# A nanobody interface on ribosomal RNA small subunit methyltransferase G

An aspartate on a surface loop, met by arginines from the binder, was the most distinctive residue of this site on ribosomal RNA small subunit methyltransferase G from Acidothermus cellulolyticus. The binder was a 120-residue nanobody. All structures and binding outcomes here were computed, not measured.

Target sequence: MNVGSNEEAETLRHLFGVRWPLVVRYVEWLSTAGLERGLIGPAEVDRLWERHIANCAALAPLIPVDQRVIDVGSGAGLPGIVLALARPDLEVLLIEAMSRRTAFLREVVADLGLRDVTVENSRAENVACTAPVVTARAVAPLPRLVKNVAHLLEPGGVLLALKGARVWQEVHAAEHLLAKLGYQPGVEVLTVRAVAGQLTVQRDADASNDRRWATVVRVIKQ

Starting nanobody: QVQLVESGGGLVQAGGSLRLSCAASGSISSPYYMGWYRQAPGKQREVVATSFNGRFELYADSVKGRFTISRDNDKNTVDLQMNNLKPEDTADYYCRALTWTITEKADRYWGQGTQVTVSS

In silico complex, binder last:
Amino acid sequence: MNVGSNEEAETLRHLFGVRWPLVVRYVEWLSTAGLERGLIGPAEVDRLWERHIANCAALAPLIPVDQRVIDVGSGAGLPGIVLALARPDLEVLLIEAMSRRTAFLREVVADLGLRDVTVENSRAENVACTAPVVTARAVAPLPRLVKNVAHLLEPGGVLLALKGARVWQEVHAAEHLLAKLGYQPGVEVLTVRAVAGQLTVQRDADASNDRRWATVVRVIKQ
Amino acid sequence: QVQLVESGGGLVQAGGSLRLSCAASGSISSPYYMGWYRQAPGKQREVVATSFNGRFELYADSVKGRFTISRDNDKNTVDLQMNNLKPEDTADYYCRALTWTITEKADRYWGQGTQVTVSS
Repeated sequence: MNVGSNEEAETLRHLFGVRWPLVVRYVEWLSTAGLERGLIGPAEVDRLWERHIANCAALAPLIPVDQRVIDVGSGAGLPGIVLALARPDLEVLLIEAMSRRTAFLREVVADLGLRDVTVENSRAENVACTAPVVTARAVAPLPRLVKNVAHLLEPGGVLLALKGARVWQEVHAAEHLLAKLGYQPGVEVLTVRAVAGQLTVQRDADASNDRRWATVVRVIKQ
Repeated sequence: QVQLVESGGGLVQAGGSLRLSCAASGSISSPYYMGWYRQAPGKQREVVATSFNGRFELYADSVKGRFTISRDNDKNTVDLQMNNLKPEDTADYYCRALTWTITEKADRYWGQGTQVTVSS
């Protein structure tokens, strides 16, 4: 497992607790069927633990207890399945438009015994239900993402989007859209890291020398 | 069977401190989640603080900075240190635990509660 320091690897293992064997089995799904079916690229296989598992697990401290979560454009189940494994108190709906990807998701959910996870083969814009939390990773640039998921959020609900190096360009591009789409003004950019065996959330931290697990955009629906 | 036993409640003046303790008994090797909820008279039960396997903690906004949750996974105990108490913290405080096996949905357990009264 290549997540960074031995302390970070231990933090990740303990985050999942007794579900750690299911996480290992999910990584096997990603590295075999996920790769074979084109859900995970060959360059990603060498970095599954740091790029996918730890990155997606970084959302765990950002979600209140016992929430319903909609994961949009779930793909291979990222972040949705990782969240379900880290947070068994959540109810998670995985939305994915491509039938081949939803077939993979249903196989994984069944194999891992994830009874609080459901899969919907649909485009996000066609989903009628709402939730207090919506997650997304690698679905769309932020301006398009906030537009496509606004109807999925309950009043006061939160969008949590995993982002990369272009996060601030995307935030600046999206800010003018928020009011007309029914969001509160402002976008939060959060950094999640493992510090002293715990996940720590920091706003607007300098990324130049950190061992961050993720950068997360948080936007609140009015 | 798992039993959750709370202790440490009582009467305290505003600005004071209390420490609540909760112990899980029974055959729990490592509960995934232990935490504290409260219910004031005529109000719905609300979450106060939770610890997810000691890896992160969540706090209600109303108690952030004043309350600290701490957990001992070896003893299956969770404590809530409550500082700078206010009359609006008056409530019954309940311990909660969530446990599971790798093949089953998590079981949810509640304690019977301990009363905290904060007088002005």

Numbering runs sequentially along each chain and follows no antibody scheme. Each candidate was made from the incumbent, the best design up to that point.

## CDR2 and the neighbouring loops

The first candidate was L58Q/K105P/A106P. In CDR2, Leu58 had rested against target Pro61 and Pro64. In CDR3, Lys105 had formed a salt bridge with target Asp116, while Ala106 had no lasting contact. The predicted interaction gained greatly in strength over the starting design, and this became the incumbent.

Gln58 hydrogen-bonded to the backbone of target Pro61 and Ile63, Pro105 grazed target Arg115, and Pro106 lay against target Pro88. Binder Tyr32 also reached target Asp89, and binder Trp100 reached target Phe16. The amide may have satisfied exposed backbone while the prolines stiffened CDR3, but their shares of the gain could not be separated.

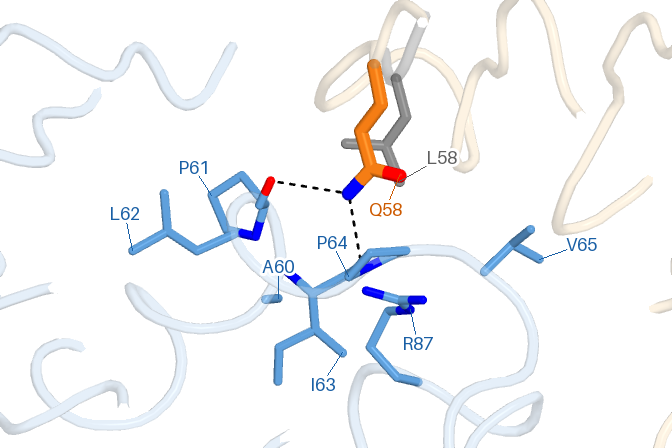
L58Q beside target Pro61, Ile63 and Pro64, with the old side chain gray, the new one orange and target residues blue. Only one of the repeated predictions is pictured each time, with dashes for its possible hydrogen bonds; the text goes by what most predictions agree on, which may be fewer bonds.

Y32N/W100L/E104S changed CDR1 and CDR3. Tyr32 had lain along target Arg87, Pro88 and Asp89, hydrogen-bonding to the charged residues. Trp100 had covered target Phe16, Gly17 and Val18, and Glu104 had paired with target Arg115. The computed effect was highly unfavorable for binding. The nanobody could no longer be placed reliably, so no new contacts could be read. Losing both aromatic rings and a salt bridge at once plausibly removed too much support.

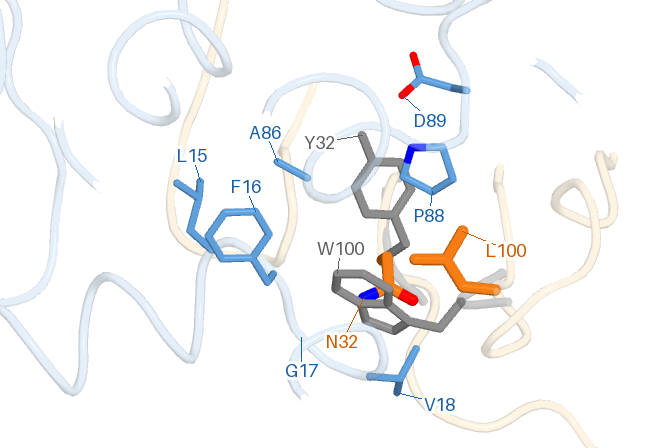
W100L and Y32N with target Phe16, Val18, Pro88 and Asp89.

R55V replaced a CDR2 arginine that had touched target His14 and Leu15 and hydrogen-bonded to the backbones of target Gly197 and Leu199. It was predicted to improve binding and was carried forward. Val55 gave up the bond to Gly197, kept the other contacts, and added packing against Leu199, which binder Phe56 ceased to touch. A compact, branched side chain probably suited both the nearby leucines and the extended backbone needed for main-chain pairing.

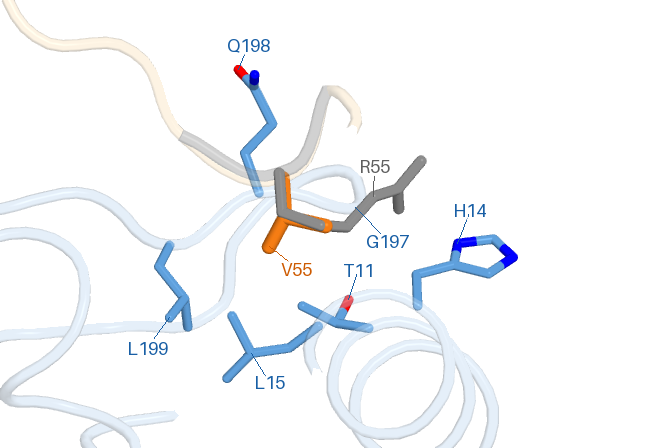
R55V with target His14, Leu15, Gly197 and Leu199.

Q58V exchanged the glutamine that bonded to the backbone of target Pro61 and Ile63. The computed verdict was a loss. Val58 only brushed Pro61, and binder Tyr32 lost its hold on target Arg87. Valine's side chain cannot form hydrogen bonds, so the result suggested that this stretch of target backbone was better served by a longer, polar partner.

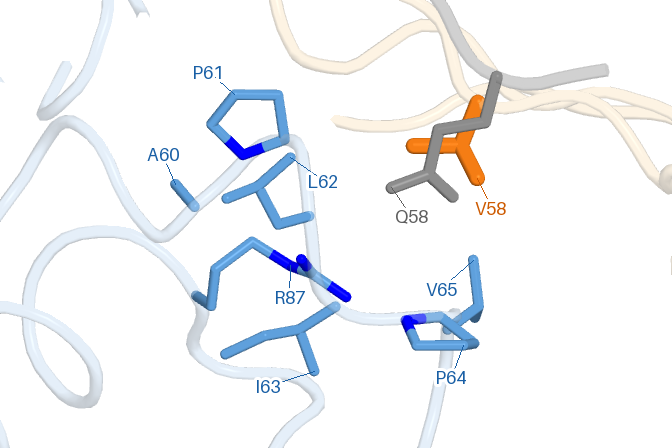
Q58V with target Pro61, Ile63 and Pro64.

## The charged loops and the aromatic contacts

R96K/I102D/T103V lay wholly in CDR3. Arg96 had formed a salt bridge with target Asp66, Ile102 had touched target Leu22 and bonded through its backbone to target Arg19, and Thr103 had rested on target Gly113. If tested, this candidate would be expected to come out behind the incumbent. Lys96 kept the bridge, but Asp102 and Val103 hardly met the target, and binder Trp100 slipped off target Phe16 and Gly17. A carboxylate beside the nonpolar target residues Val18 and Leu22 was a plausible cost, though it was not tried alone.

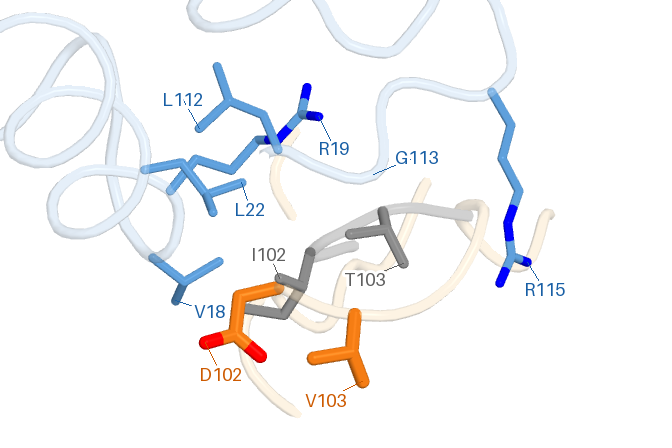
I102D and T103V with target Val18, Leu22, Gly113 and Arg115.

Y32L/F52Y/R96Y involved every CDR. Tyr32 had engaged the target loop from Arg87 to Asp89, Phe52 had lain against target Val65 and Arg87, and Arg96 had paired with target Asp66. The candidate was modelled as a worse binder. Leu32 retained only Pro88, Tyr52 retained only Arg87, and Tyr96 offered Asp66 a hydrogen bond in place of a salt bridge. Each position gave something up, so any of them could have contributed.

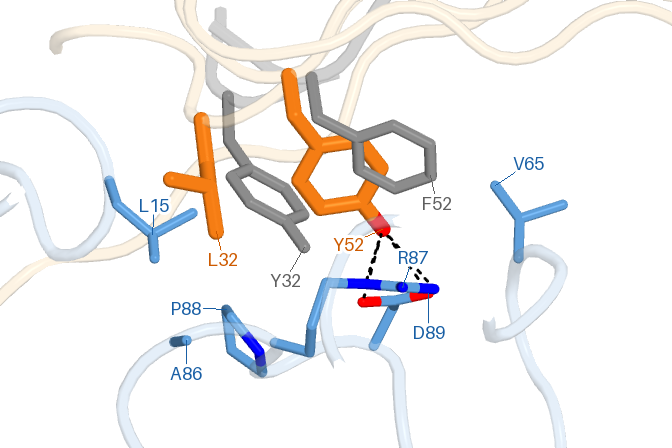
F52Y and Y32L with target Val65, Arg87, Pro88 and Asp89.

G54S/V55R/F56N altered a run of CDR2. The backbone of Gly54 had bonded to target Gln198, Val55 had paired with target Leu199, and Phe56 had sat among target Leu15, Ala60 and Pro61. The predicted interaction lost a great deal of strength against the incumbent.

Ser54 made no stable contact, Arg55 regained target Gly197 but lacked the Leu199 pairing, and Asn56 touched only Pro61. Binder Glu57 also lost its bond to target Gln198. Arginine at 55 had allowed the main-chain pairing earlier, so losing the flexible glycine, the phenyl ring or both probably helped displace the loop.

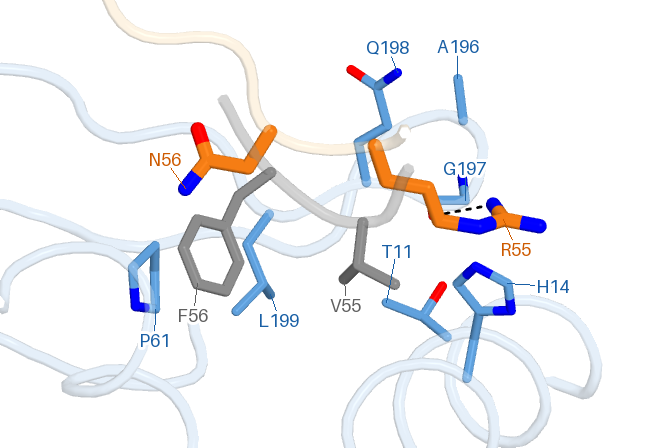
V55R and F56N with target His14, Pro61, Gly197 and Gln198.

L98R replaced a CDR3 leucine that had only skimmed target Val65, Asp66 and Asp89. Its predicted effect was unfavorable for binding. Arg98 formed a salt bridge with Asp66 and leaned on Asp89, but binder Tyr32 lost its hydrogen bonds to target Arg87 and Asp89. With binder Arg96 and Arg108 already serving Asp66, another positive charge may have added little while disturbing the tyrosine.

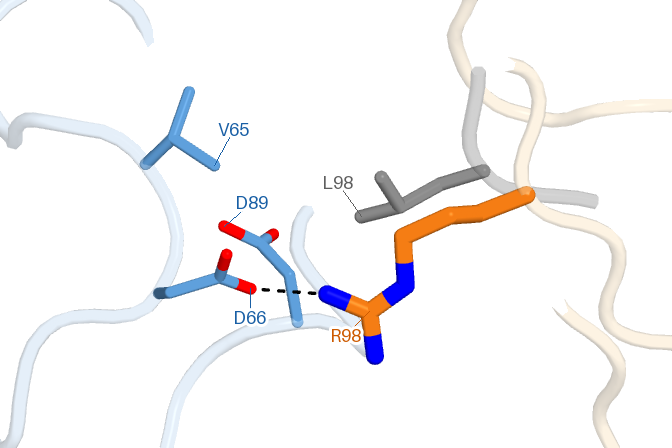
L98R with target Val65, Asp66 and Asp89.

R96K, this time alone, changed an arginine that paired with target Asp66. It was predicted to make no real difference to binding, and the incumbent kept Arg96. Lysine preserved the salt bridge, suggesting that charge mattered more here than the shape of the charged group. This also pointed to I102D, T103V or their combination as the likely cost in R96K/I102D/T103V.

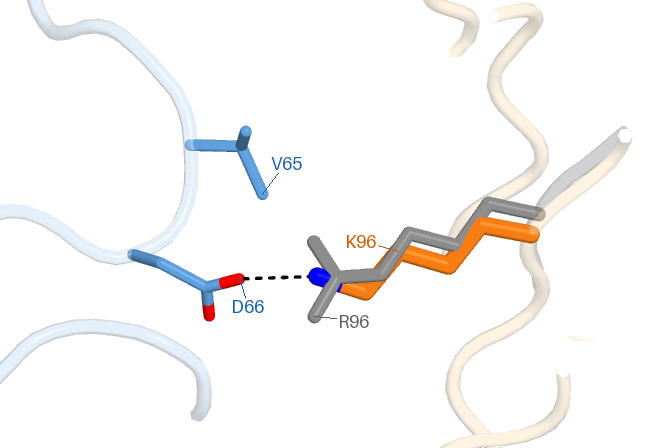
R96K with target Val65 and Asp66.

## The middle of CDR3 and the target's N-terminal region

W100L isolated the tryptophan that covered target Phe16, Gly17 and Val18. The verdict on predicted binding was a loss. Leu100 touched target Val18 and Pro88 but left Phe16 and Gly17, and contacts made by binder Thr101, Thr103 and Glu104 fell away. The broad indole probably covered this loop in a way leucine could not, and may have positioned the following CDR3 residues.

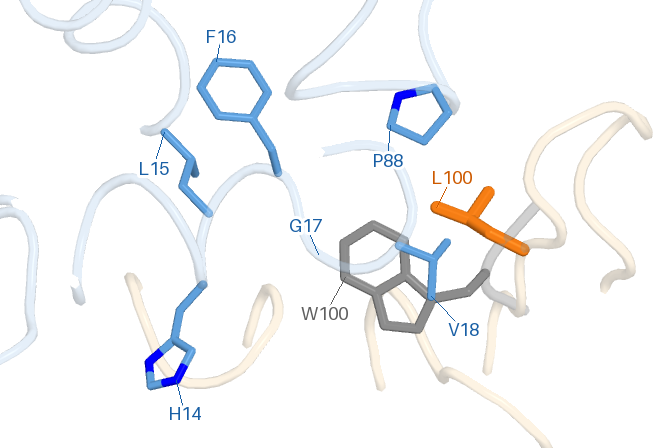
W100L with target Phe16, Gly17, Val18 and Pro88.

T101G removed the side chain of a residue whose backbone bonded to target Arg19. In a test, it would be expected to finish about level with the incumbent, and it was not adopted. Gly101 kept the bond, which needed no side chain. Nearby changes may have offset one another: binder Ile102 lost its own bond to Arg19, while binder Trp100 gained contact with that residue and binder Thr103 bonded to target Arg115.

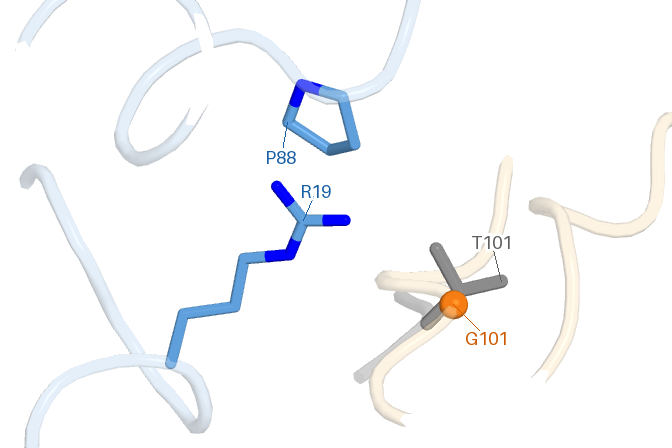
T101G with target Arg19 and Pro88.

## CDR3 from its middle to its base

Y32F/I102A/R108Y changed the tyrosine bonded to target Arg87 and Asp89, the isoleucine against target Leu22, and an arginine paired with target Asp66. The prediction marked it as a poorer binder. Phe32 still lay against target Arg87 and Pro88 but, lacking a hydroxyl, made no hydrogen bonds. Ala102 and Tyr108 made only glancing contact. Lost polar bonds, reduced packing and the missing charge were all possible causes.

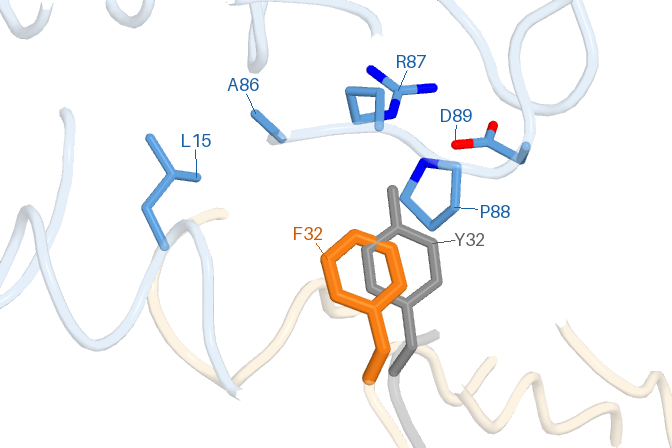
Y32F with target Arg87, Pro88 and Asp89.

R108Y by itself replaced that same partner of target Asp66. The modelled interaction lost strength against the incumbent. Tyr108 scarcely reached target Asp66, Pro88 and Asp89, and binder Tyr32 lost its hydrogen bonds to target Arg87 and Asp89. The salt bridge therefore appeared useful, and its removal could explain at least part of the preceding result.

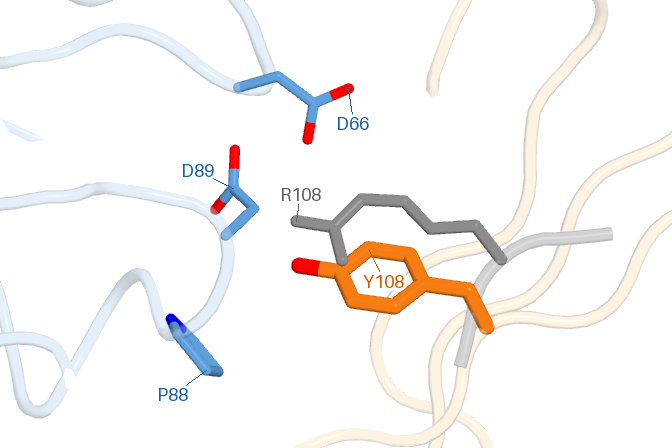
R108Y with target Asp66, Pro88 and Asp89.

I102L shifted the branch point of the side chain resting on target Leu22. The computed effect was about neutral for binding, and Ile102 stayed. Leu102 kept both that packing and the backbone bond to target Arg19, suggesting that this patch accepted either aliphatic shape.

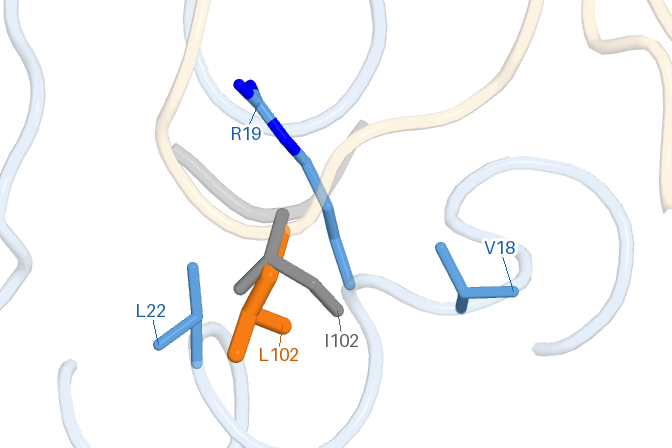
I102L with target Val18, Arg19 and Leu22.

L98M returned to the leucine at the fringe of target Val65, Asp66 and Asp89. It was predicted to improve binding and became the incumbent. Met98 settled against target Pro88 and Asp89. Binder Tyr33 gained a hydrogen bond to target Asp66, and binder Tyr32 kept its bonds while adding another to the backbone of target Ala86. Binder Glu104 and Pro106 lost their contacts with target Arg115 and Pro88, respectively. Flexible, unbranched methionine probably supplied reach that leucine lacked, without the charge of arginine.

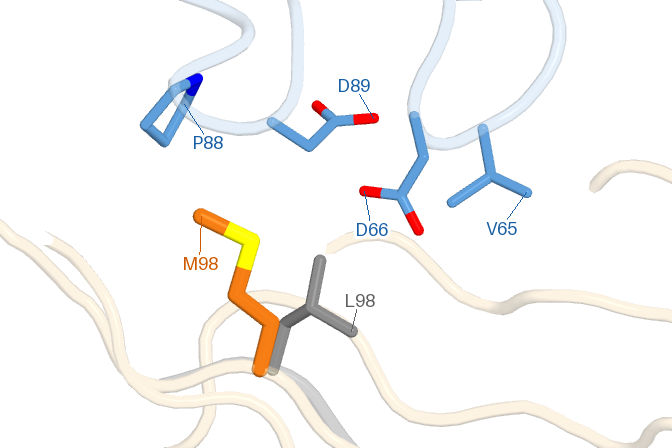
L98M with target Asp66, Pro88 and Asp89.

## The whole interface

The best design combined R55V/L58Q/L98M/K105P/A106P. Its predicted binding was far better than that of the start, and its interface was modelled with confidence.

Final nanobody: QVQLVESGGGLVQAGGSLRLSCAASGSISSPYYMGWYRQAPGKQREVVATSFNGVFEQYADSVKGRFTISRDNDKNTVDLQMNNLKPEDTADYYCRAMTWTITEPPDRYWGQGTQVTVSS

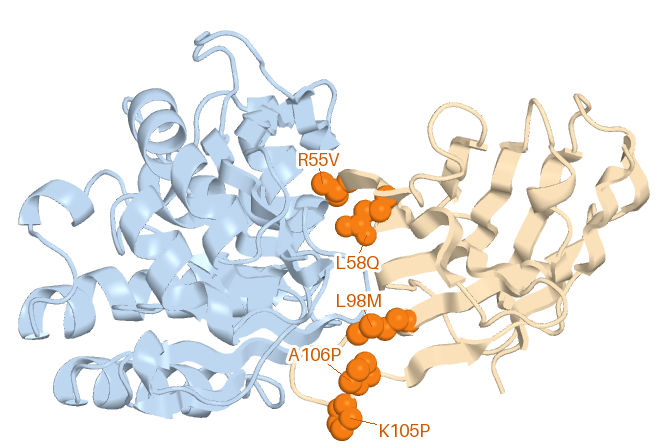
The final complex, with the target pale blue, the binder pale orange and side chains that differ from the start as orange spheres.

In the binder's CDR2, the predictions favored compact valine at 55 beside target Leu15 and Leu199, and glutamine at 58 to bond with target backbone. In CDR3 they favored neutral, flexible methionine at 98, tryptophan at 100 over target Phe16 to Val18, and positive charge facing target Asp66, with arginine at 108 and either arginine or lysine at 96. Position 101 tolerated glycine, and 102 accepted leucine as readily as isoleucine.

Binder Tyr32, Phe52, Gly54, Phe56 and the prolines at 105 and 106 also looked worth keeping, although that evidence came from combined replacements. The predictions argued against valine at 58, arginine at 98, leucine at 100 and tyrosine at 108. More generally, they disfavored changes that pulled binder Tyr32 away from target Arg87 and Asp89, even when a new salt bridge came in exchange.